# Minibinder variants against a Tse2 toxin domain protein

The target is a Tse2 ADP-ribosyltransferase toxin domain-containing protein from Burkholderiales. The sequence used here may be a single domain of it.

Target sequence: MRALYDSTVETNREGVVPADEKYLYIEEGDFLRLDLYRFGNSTSSRLDHVRPFKDVMVAMSNGVRIIVANRNGISLTSKYDPKKRGVWRIPRDTRLPAGLLLIKDLRPGHEGHYMLAPSSSMPFAKFIGLLQELAMYCQKVS

Starting minibinder, 86 residues: QSLEEQLDNGLDAIEEALDAIEETDSERLLRQIYRFLRQGENDAKKILKRVRNQRVRRRFERRLQRIVRNGLRRLKKWMEEERRRQ

Predicted starting complex, target first:
Amino acid sequence: MRALYDSTVETNREGVVPADEKYLYIEEGDFLRLDLYRFGNSTSSRLDHVRPFKDVMVAMSNGVRIIVANRNGISLTSKYDPKKRGVWRIPRDTRLPAGLLLIKDLRPGHEGHYMLAPSSSMPFAKFIGLLQELAMYCQKVS
Amino acid sequence: QSLEEQLDNGLDAIEEALDAIEETDSERLLRQIYRFLRQGENDAKKILKRVRNQRVRRRFERRLQRIVRNGLRRLKKWMEEERRRQ
């Protein structure tokens, strides 16, 4: 049972659930059209560092944690800041593993914000595995 | 996956959600966390009914009870702090 129950949470400052408005529509398909950046640390992109109730919504089903496909996901930015450290790049033209969806965030004040989201609801561990697969293509740039 | 592994994983997920309570500043998100805790508790109880070893079942029941008590305490504290801010 998803989506039709009024469990949709309006976006807080951390962007957990986008408002149900047409300008938040997903555009990007299954590969990157531009370089996108992730803030990690000196040794890891932390692409697979996913916080339930901060980055994504989760539900429990039959004892298994399920990530909800509701257009929330792990944050990326198109803006590179050379003063920041621990920055990792996912190169343009990288193909996303099947099950990941790239979302461009069109909300005012979120310019350059993108999200990697599940394309459908799935076990949380599966989503983590897809992000770990993608992380293999990340390049530390600062 | 054994019943014990299912219980361990499920209870770990519930415990992780407890940490989110203290970091949220949204009542709407708090309600989602609460619902997740209840879903996890119900699922854990269903799995526990299938555990035949009484010693193992009691161990997980106590852990579940502790997690639920801790969650309710954190939720109450959050609501008290929110009330003071208003």
């Amino acid at each position: 049972m998803r989506a039709l129950y009024d469990s949709t949470v309006e976006t807080n400052r951390e962007g957990v659930v986008p408002a149900d408005e047409k300008y938040l529509y997903i555009e990007e398909g299954d590969f990157l059209r531009l370089d996108l950046y992730r803030f990690g640390n000196s040794t890891s992109s932390r692409l697979d560092h996913v916080r339930p109730f901060k980055d994504v919504m989760v539900a429990m089903s039959n004892g298994v944690r399920i990530i909800v496909a509701n257009r929330n996901g792990i944050s990326l930015t198109s803006k590179y800041d050379p003063k920041k450290r621990g920055v990792w790049r996912i190169p343009r033209d990288t193909r996303l593993p099947a099950g990941l969806l790239l979302i461009k965030d069109l909300r005012p004040g979120h310019e350059g914000h993108y999200m990697l989201a599940p394309s459908s609801s799935m076990p949380f561990a599966k989503f983590i595995g897809l992000l770990q697969e993608l992380a293999m293509y990340c390049q530390k740039v600062s | 996956q054994s019943l014990e592994e299912q219980l361990d994983n499920g209870l770990d997920a519930i415990e992780e959600a407890l940490d989110a309570i203290e970091e949220t500043d949204s009542e709407r998100l708090l309600r989602q966390i609460y619902r997740f805790l209840r879903q996890g508790e119900n699922d854990a109880k269903k799995i526990l009914k299938r555990v035949r070893n009484q010693r193992v079942r009691r161990r997980f029941e106590r852990r579940l009870q502790r997690i639920v008590r801790n969650g309710l305490r954190r939720l109450k504290k959050w609501m008290e702090e929110e009330r003071r801010r208003q």

The site spans a target loop containing Pro52, Phe53, Lys54 and Met57, a strand from Val58 to Ser61, a turn at Asn62 and Gly63, and Arg65 on the next strand. The binder has three helices and faces this surface with helices 1 and 2.

All structures and binding outcomes here are computed predictions, and none has been measured. Each round edits the reference, meaning the best design so far, and is compared with it.

## Round 1: R35D

R35D reverses the charge of binder Arg35, a helix 2 residue with no steady target contact. The edit is expected to reduce affinity greatly and is dropped. The variant cannot be placed reliably on the target, and no lost contact explains why. Aspartate's negative charge or its poor fit in helices may be responsible.

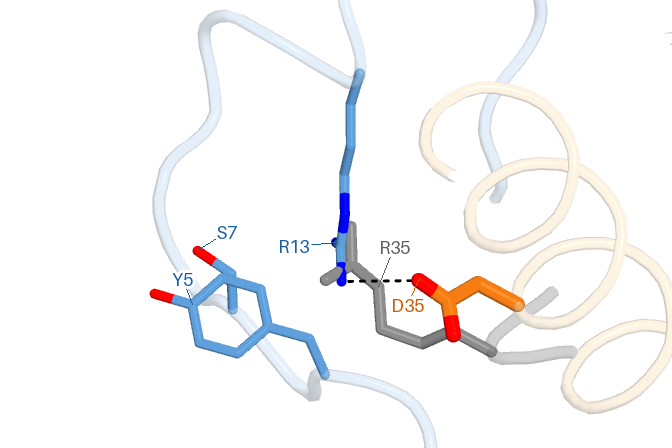
R35D near target Tyr5, Ser7 and Arg13, with the old side chain in gray, the new one in orange and target residues in blue. Each close-up shows one of several predicted models, with close polar atoms joined by dashes; only those that persist from model to model count as bonds in the text.

## Round 2: E16F/D25A

Binder Glu16, on helix 1, rests against target Pro52 and forms a salt bridge with target Arg65, while binder Asp25 lies in a loop without a lasting partner. Replacing both acids through E16F/D25A is expected to reduce affinity sharply, so neither edit is kept. No dependable binding geometry emerges. Losing the salt bridge is a plausible cause, though the two edits are not separated here.

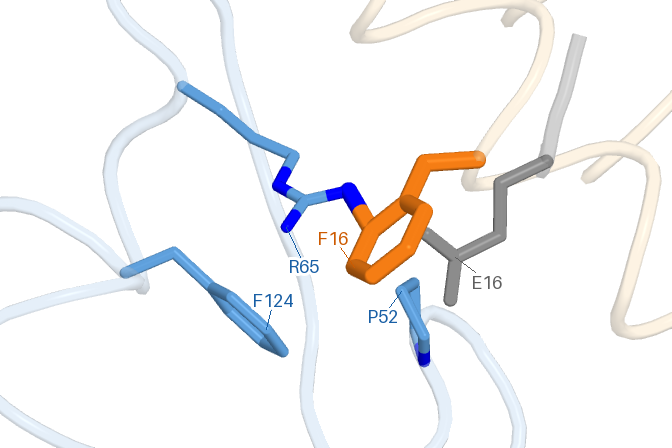
E16F with target Pro52, Arg65 and Phe124.

## Round 3: I33V

I33V trims one carbon from binder Ile33, which sits on helix 2 against target Phe53. This is expected to reduce affinity, and isoleucine stays. The variant's placement is uncertain, but valine may be too short to fill the space beside the aromatic ring.

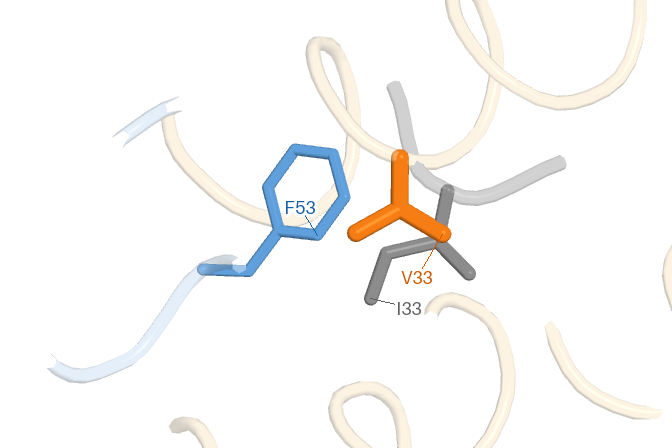
I33V beside target Phe53.

## Round 4: I33V/G40L

I33V/G40L combines the same trim beside target Phe53 with a leucine in place of binder Gly40, a helix 2 residue that grazes target Met60. The pair is expected to reduce affinity greatly and is set aside. The model settles on no clear arrangement. Since the loss exceeds that of I33V alone, leucine probably adds harm, perhaps by crowding the spot where the helix approaches the target strand.

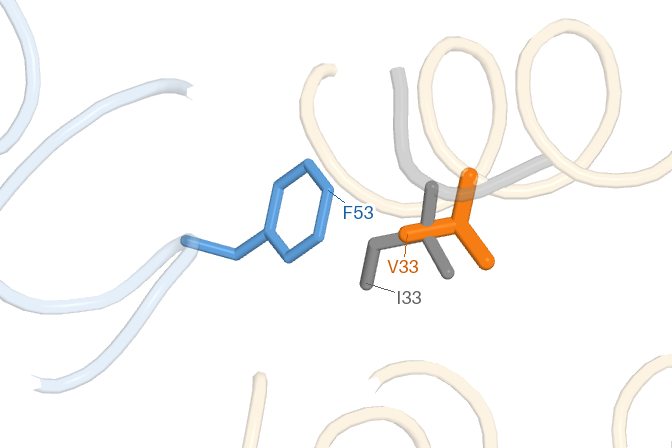
I33V and target Phe53, with the variant superimposed on the reference pose.

## Round 5: F36R

Binder Phe36, in the middle of helix 2, nestles among target Phe53, Val58, Ala59, Met60 and Arg65. F36R is expected to reduce affinity severely, leaving the reference unchanged. Arginine's contacts cannot be assigned with confidence. The likely problem is that a flexible, charged chain replaces a ring in a largely nonpolar patch, close to the positive target Arg65.

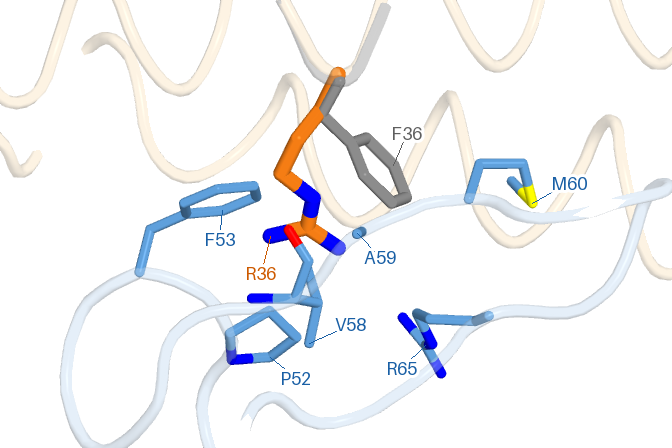
F36R overlaid on the reference pose, with target Pro52, Phe53, Val58, Ala59, Met60 and Arg65.

## Round 6: Q39L

Q39L replaces binder Gln39 on helix 2, which hydrogen bonds to the backbone of target Met60. The edit is expected to reduce affinity by a wide margin and is discarded. The predicted complex is too uncertain to read. Leucine's side chain cannot hydrogen bond, so it may leave a polar backbone group of the target covered but unpaired.

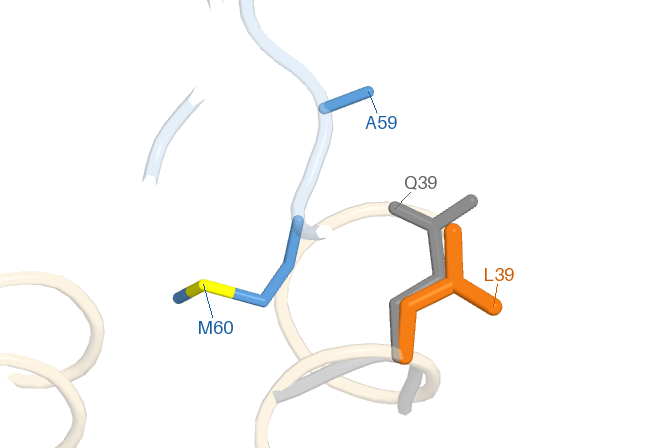
Q39L superimposed on the reference pose, beside target Ala59 and Met60.

## Round 7: E16V

E16V changes only binder Glu16, the neighbor of target Pro52 and charge partner of target Arg65. Valine here is expected to reduce affinity greatly, so glutamate remains. No trustworthy pose results. This single edit supports the inference that the salt bridge matters, although valine's low helix propensity could also contribute.

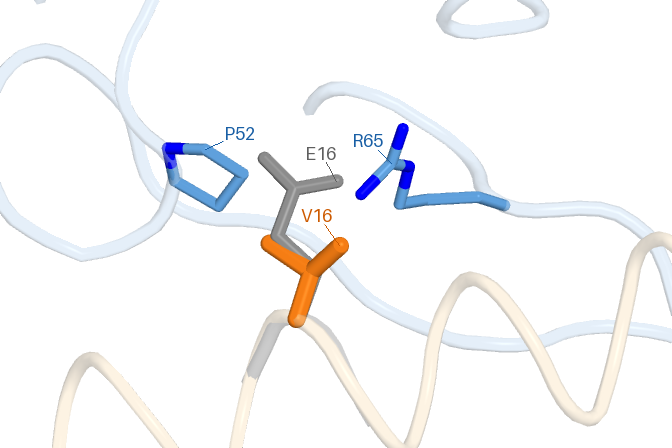
E16V overlaid on the reference pose, with target Pro52 and Arg65.

## Round 8: R35T

R35T puts a small, neutral side chain at binder Arg35, which has no regular partner on the target. Affinity is expected to stay about the same, and the starting design remains the reference. Threonine makes no lasting contact either. Arginine thus seems dispensable, which suggests that the loss in round 1 comes from introducing aspartate.

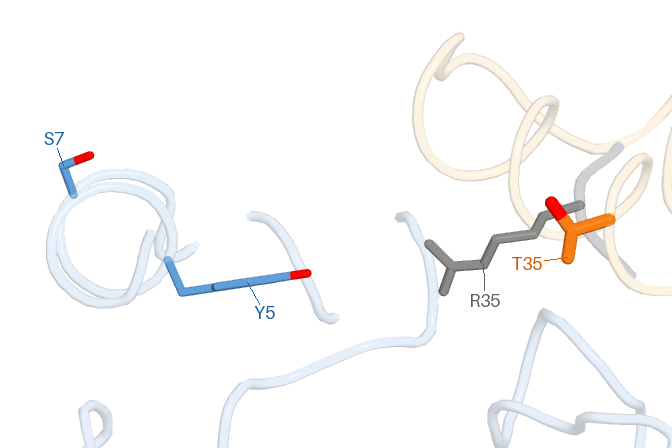
R35T near target Tyr5 and Ser7.

## Round 9: L29I

Binder Leu29, early in helix 2, touches target Phe53 and Met57, and L29I moves its branch point closer to the backbone. The edit is expected to enhance affinity, and this variant becomes the reference.

Ile29 itself only brushes target Gly15 and Phe53. However, the binder shifts, bringing its Ala20 against target Lys54 and its Gln32 against target Phe53. The benefit probably comes from this reseating more than from isoleucine's own contacts.

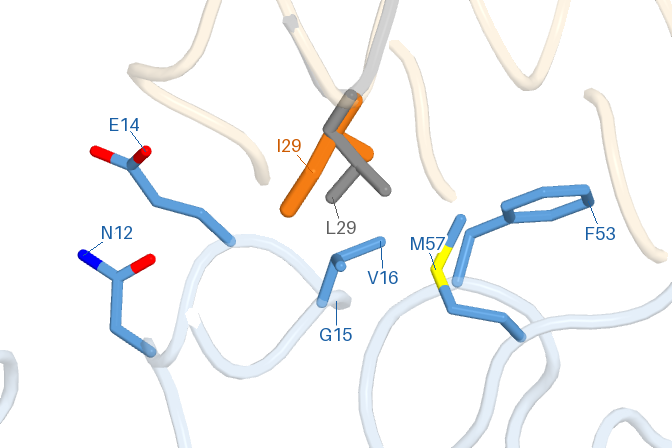
L29I with target Asn12, Glu14, Gly15, Val16, Phe53 and Met57.

## Round 10: R28N

In the new reference, binder Arg28 on helix 2 forms a salt bridge with target Glu14. R28N is expected to leave affinity essentially unchanged and is not adopted. The pose moves, and asparagine hydrogen bonds to the backbone of target Glu14. One polar contact may substitute for the other, or neither may matter much at this edge of the site.

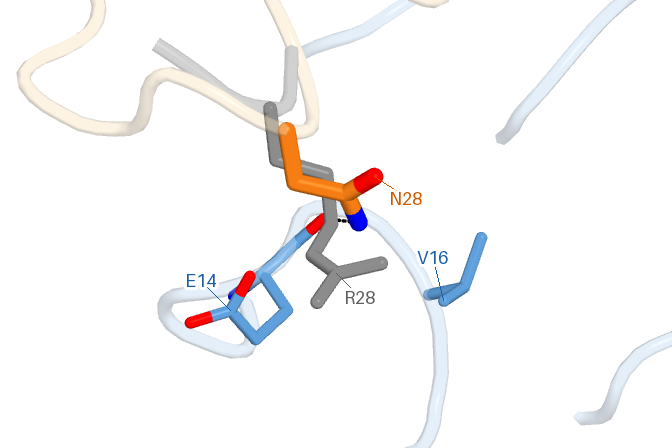
R28N with target Glu14 and Val16.

## Round 11: N42K

N42K places a positive charge at binder Asn42, a helix 2 position without consistent target contact. Lysine is expected to enhance affinity, and it joins L29I in the reference.

Lys42 does not engage the target either. Nearby, binder Gln39 trades its hydrogen bond to the target Met60 backbone for packing against that residue, so this particular bond appears not to be essential. The contacts do not explain the gain, though lysine's greater helix propensity might.

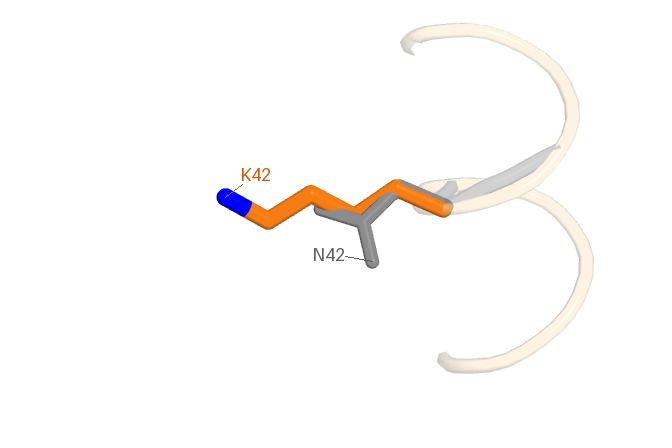
N42K with the previous binder superimposed on the new pose and no target residue near enough to draw.

## Round 12: G10I/Y34E

G10I/Y34E alters binder Gly10 on helix 1, which lightly touches target Met60 and Gly63, and binder Tyr34 on helix 2, which has no stable target contact. Together the edits are expected to enhance affinity, and both are carried forward.

Ile10 lies against target Gly63, while Glu34 stays off the interface. As the pose adjusts, binder Ile29 settles on target Phe53 and moves off target Met57. Isoleucine may fill a gap by the turn and stiffen helix 1, and glutamate may suit an exposed position, but neither edit can be credited alone.

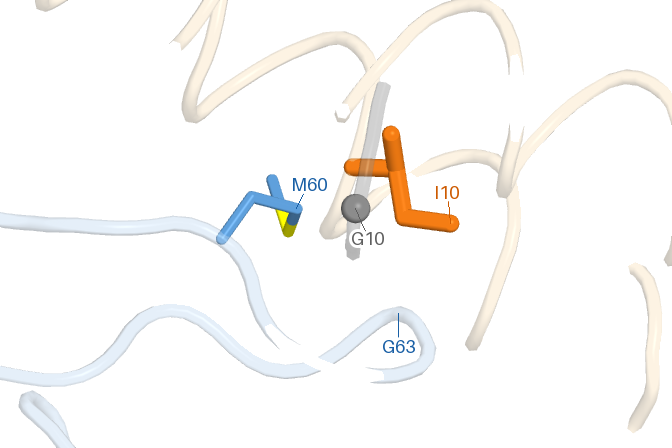
G10I beside target Met60 and Gly63.

## Round 13: W78K

W78K swaps binder Trp78, which makes no sustained target contact from helix 3, for lysine. Little change in affinity is expected, and the reference keeps tryptophan. Lysine also finds no partner, consistent with a position outside the binding face.

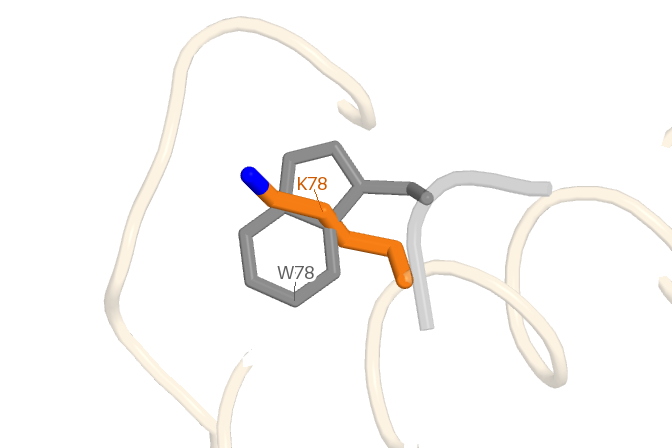
W78K, with no target residue close enough to show.

## Round 14: D43N

Binder Asp43 on helix 2 sits against target Asn62 and Gly63 and hydrogen bonds to their backbone. D43N, which keeps the shape but removes the charge, is expected to reduce affinity and is not retained.

Asn43 still bonds to both backbone positions, but now packs against target Met60 and Gly63. In the shifted pose, binder Ile10 reaches target Met60, binder Gln32 meets target Phe53, and binder Gln39 returns from packing to its backbone hydrogen bond. A charged carboxylate probably accepts hydrogen bonds from the turn better than a neutral amide does.

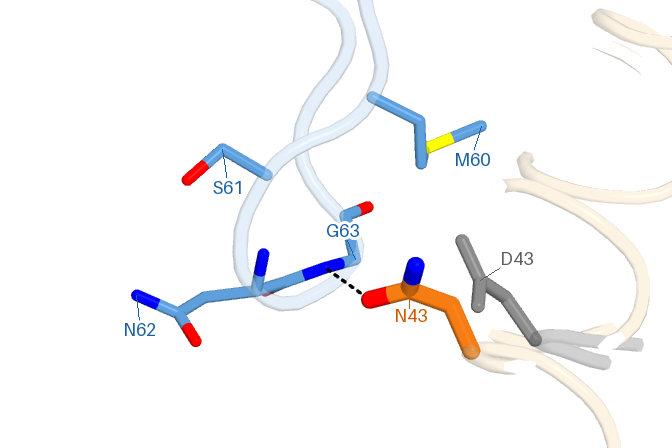
D43N with target Met60, Ser61, Asn62 and Gly63.

## Round 15: Q32Y

Q32Y puts an aromatic ring at binder Gln32, which leans on target Met57 from helix 2. The edit is expected to reduce affinity, so glutamine stays. Tyrosine touches both Phe53 and Met57 of the target, but the binder moves, separating its Ala20 from target Lys54 and its Ile29 from target Phe53. The ring seems to gain its contact at the expense of packing elsewhere.

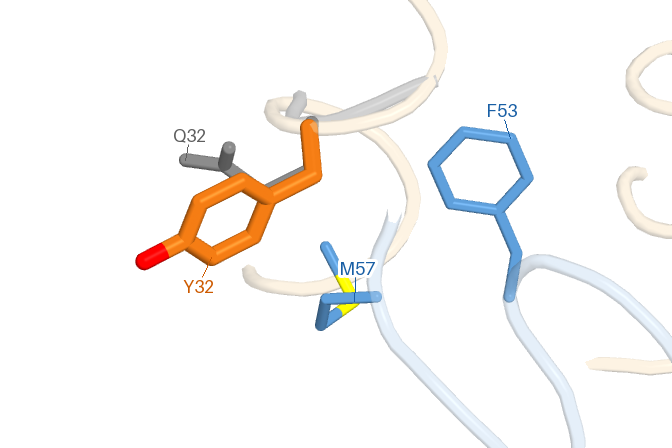
Q32Y with target Phe53 and Met57, the previous binder overlaid on the new pose.

## Round 16: E16Y/D43S

E16Y/D43S replaces two binder acids: Glu16, which contacts target Pro52 and Arg65, and Asp43, which bonds to target Asn62 and Gly63. The combination is expected to reduce affinity greatly and is dropped.

Tyr16 keeps the contact with target Pro52 but has no salt bridge, and Ser43 retains only the backbone bond to target Gly63. Elsewhere, binder Arg28 meets target Pro18, binder Gln39 bonds to the target Met60 backbone, and binder Ala20 leaves target Lys54. Weakening both polar anchors probably accounts for the loss, though each edit's share is unknown.

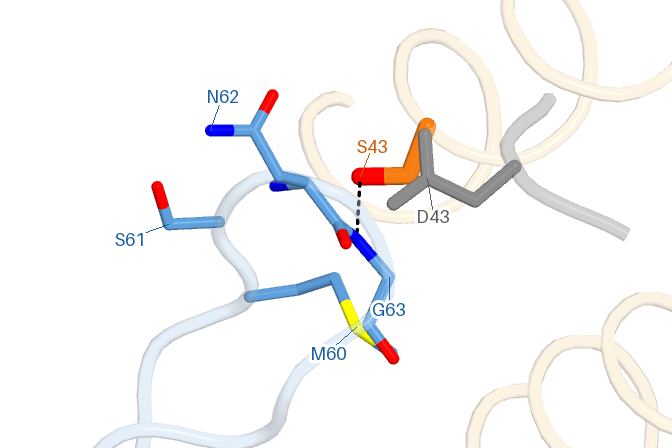
D43S with target Met60, Ser61, Asn62 and Gly63.

## Round 17: R28Y/F36I

R28Y/F36I changes binder Arg28, now without a steady partner, and binder Phe36, which touches target Phe53, Val58, Ala59, Met60 and Arg65. This pair is expected to reduce affinity, and the reference stands.

Tyr28 reaches target Met57, while Ile36 keeps target Phe53, Val58 and Ala59 but misses Met60 and Arg65. Target Phe53 gains binder Gln32 and loses binder Ala20, and binder Asp43 gives up its bond to target Asn62. Poorer coverage of the central patch is a likely cause, but the edits are not tested apart.

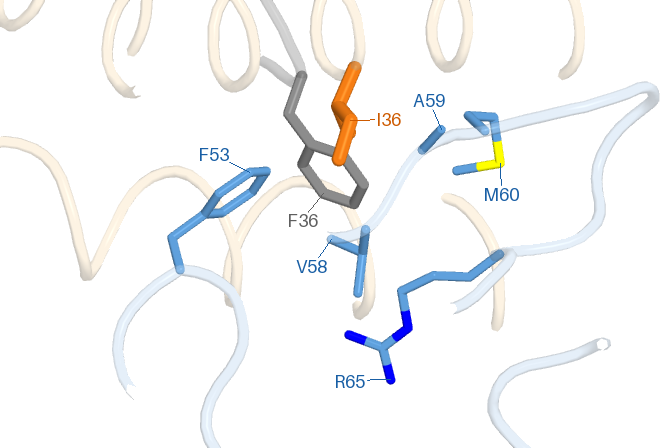
F36I with target Phe53, Val58, Ala59, Met60 and Arg65.

## Round 18: E23D

E23D shortens binder Glu23 on helix 1, which lies along target Lys54 and forms a salt bridge with it. Affinity is expected to hold roughly level, and the edit is not taken up. Aspartate preserves both interactions as the pose shifts, and binder Ile29 picks up target Met57. The flexible lysine can probably accommodate an acid of either length.

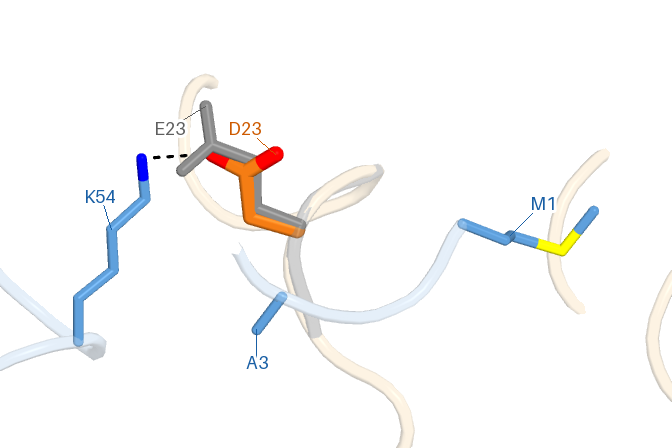
E23D with target Met1, Ala3 and Lys54, the previous binder superimposed on the new pose.

## Round 19: Q32V

Q32V places a short, branched side chain at binder Gln32, the neighbor of target Met57. It is expected to reduce affinity and is left out. Valine contacts target Phe53 instead, while binder Ala20 loses target Lys54 and binder Ile29 loses target Phe53. Tyrosine brings the same losses, which suggests that glutamine's slender, flexible shape matters more here than added hydrophobic surface.

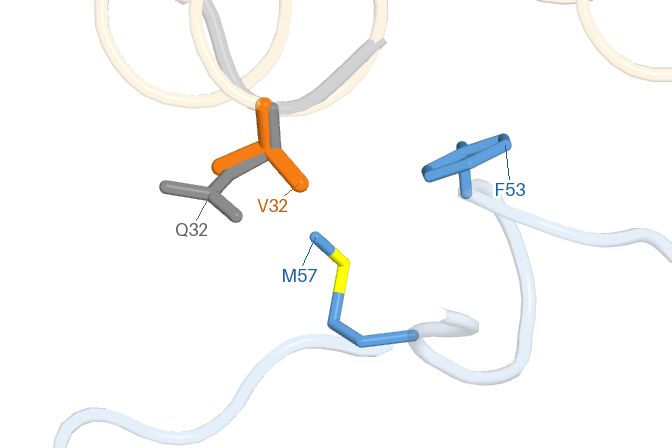
Q32V with target Phe53 and Met57, the previous binder overlaid on the new pose.

## The final design

The best design in the series is the round 12 variant, which carries G10I/L29I/Y34E/N42K. Together these edits are expected to enhance affinity greatly over the start, and the interface is modelled with confidence.

Final sequence: QSLEEQLDNILDAIEEALDAIEETDSERILRQIERFLRQGEKDAKKILKRVRNQRVRRRFERRLQRIVRNGLRRLKKWMEEERRRQ

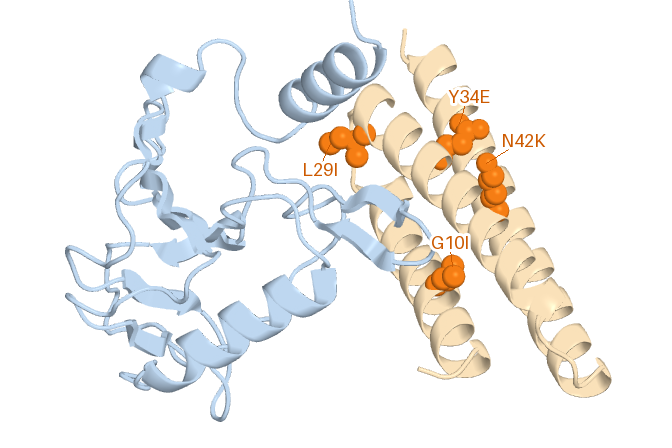
The whole final complex, with the target in pale blue, the binder in pale orange and side chains that differ from the start as orange spheres.

## What this target wants from a binder

The predictions favor a closely fitted nonpolar center. Binder Phe36 spans target Phe53 and the adjoining strands, while binder Ala17, Ala20, Ile29 and Ile33 gather around the Phe53 ring. Shape counts here, with isoleucine preferred to leucine at position 29 and to valine at 33.

Around this center, they favor acids: binder Glu16 for target Arg65, binder Asp43 for the backbone of target Asn62 and Gly63, and either glutamate or aspartate at position 23 for target Lys54. Glutamine is the best residue tried at binder positions 32 and 39, beside target Met57 and Met60 respectively. Binder Lys42 and the Ile10 and Glu34 pair are also favored, although of these only Ile10 touches the target.

Binder positions 28, 35 and 78 tolerate asparagine, threonine and lysine respectively. The predictions argue against aspartate at 35, arginine at 36, hydrophobic replacements at 32 or 39, removal of the acids at 16 or 43, and probably bulk at 40. A new contact with target Phi53 is not expected to help when it displaces the packing already around that ring.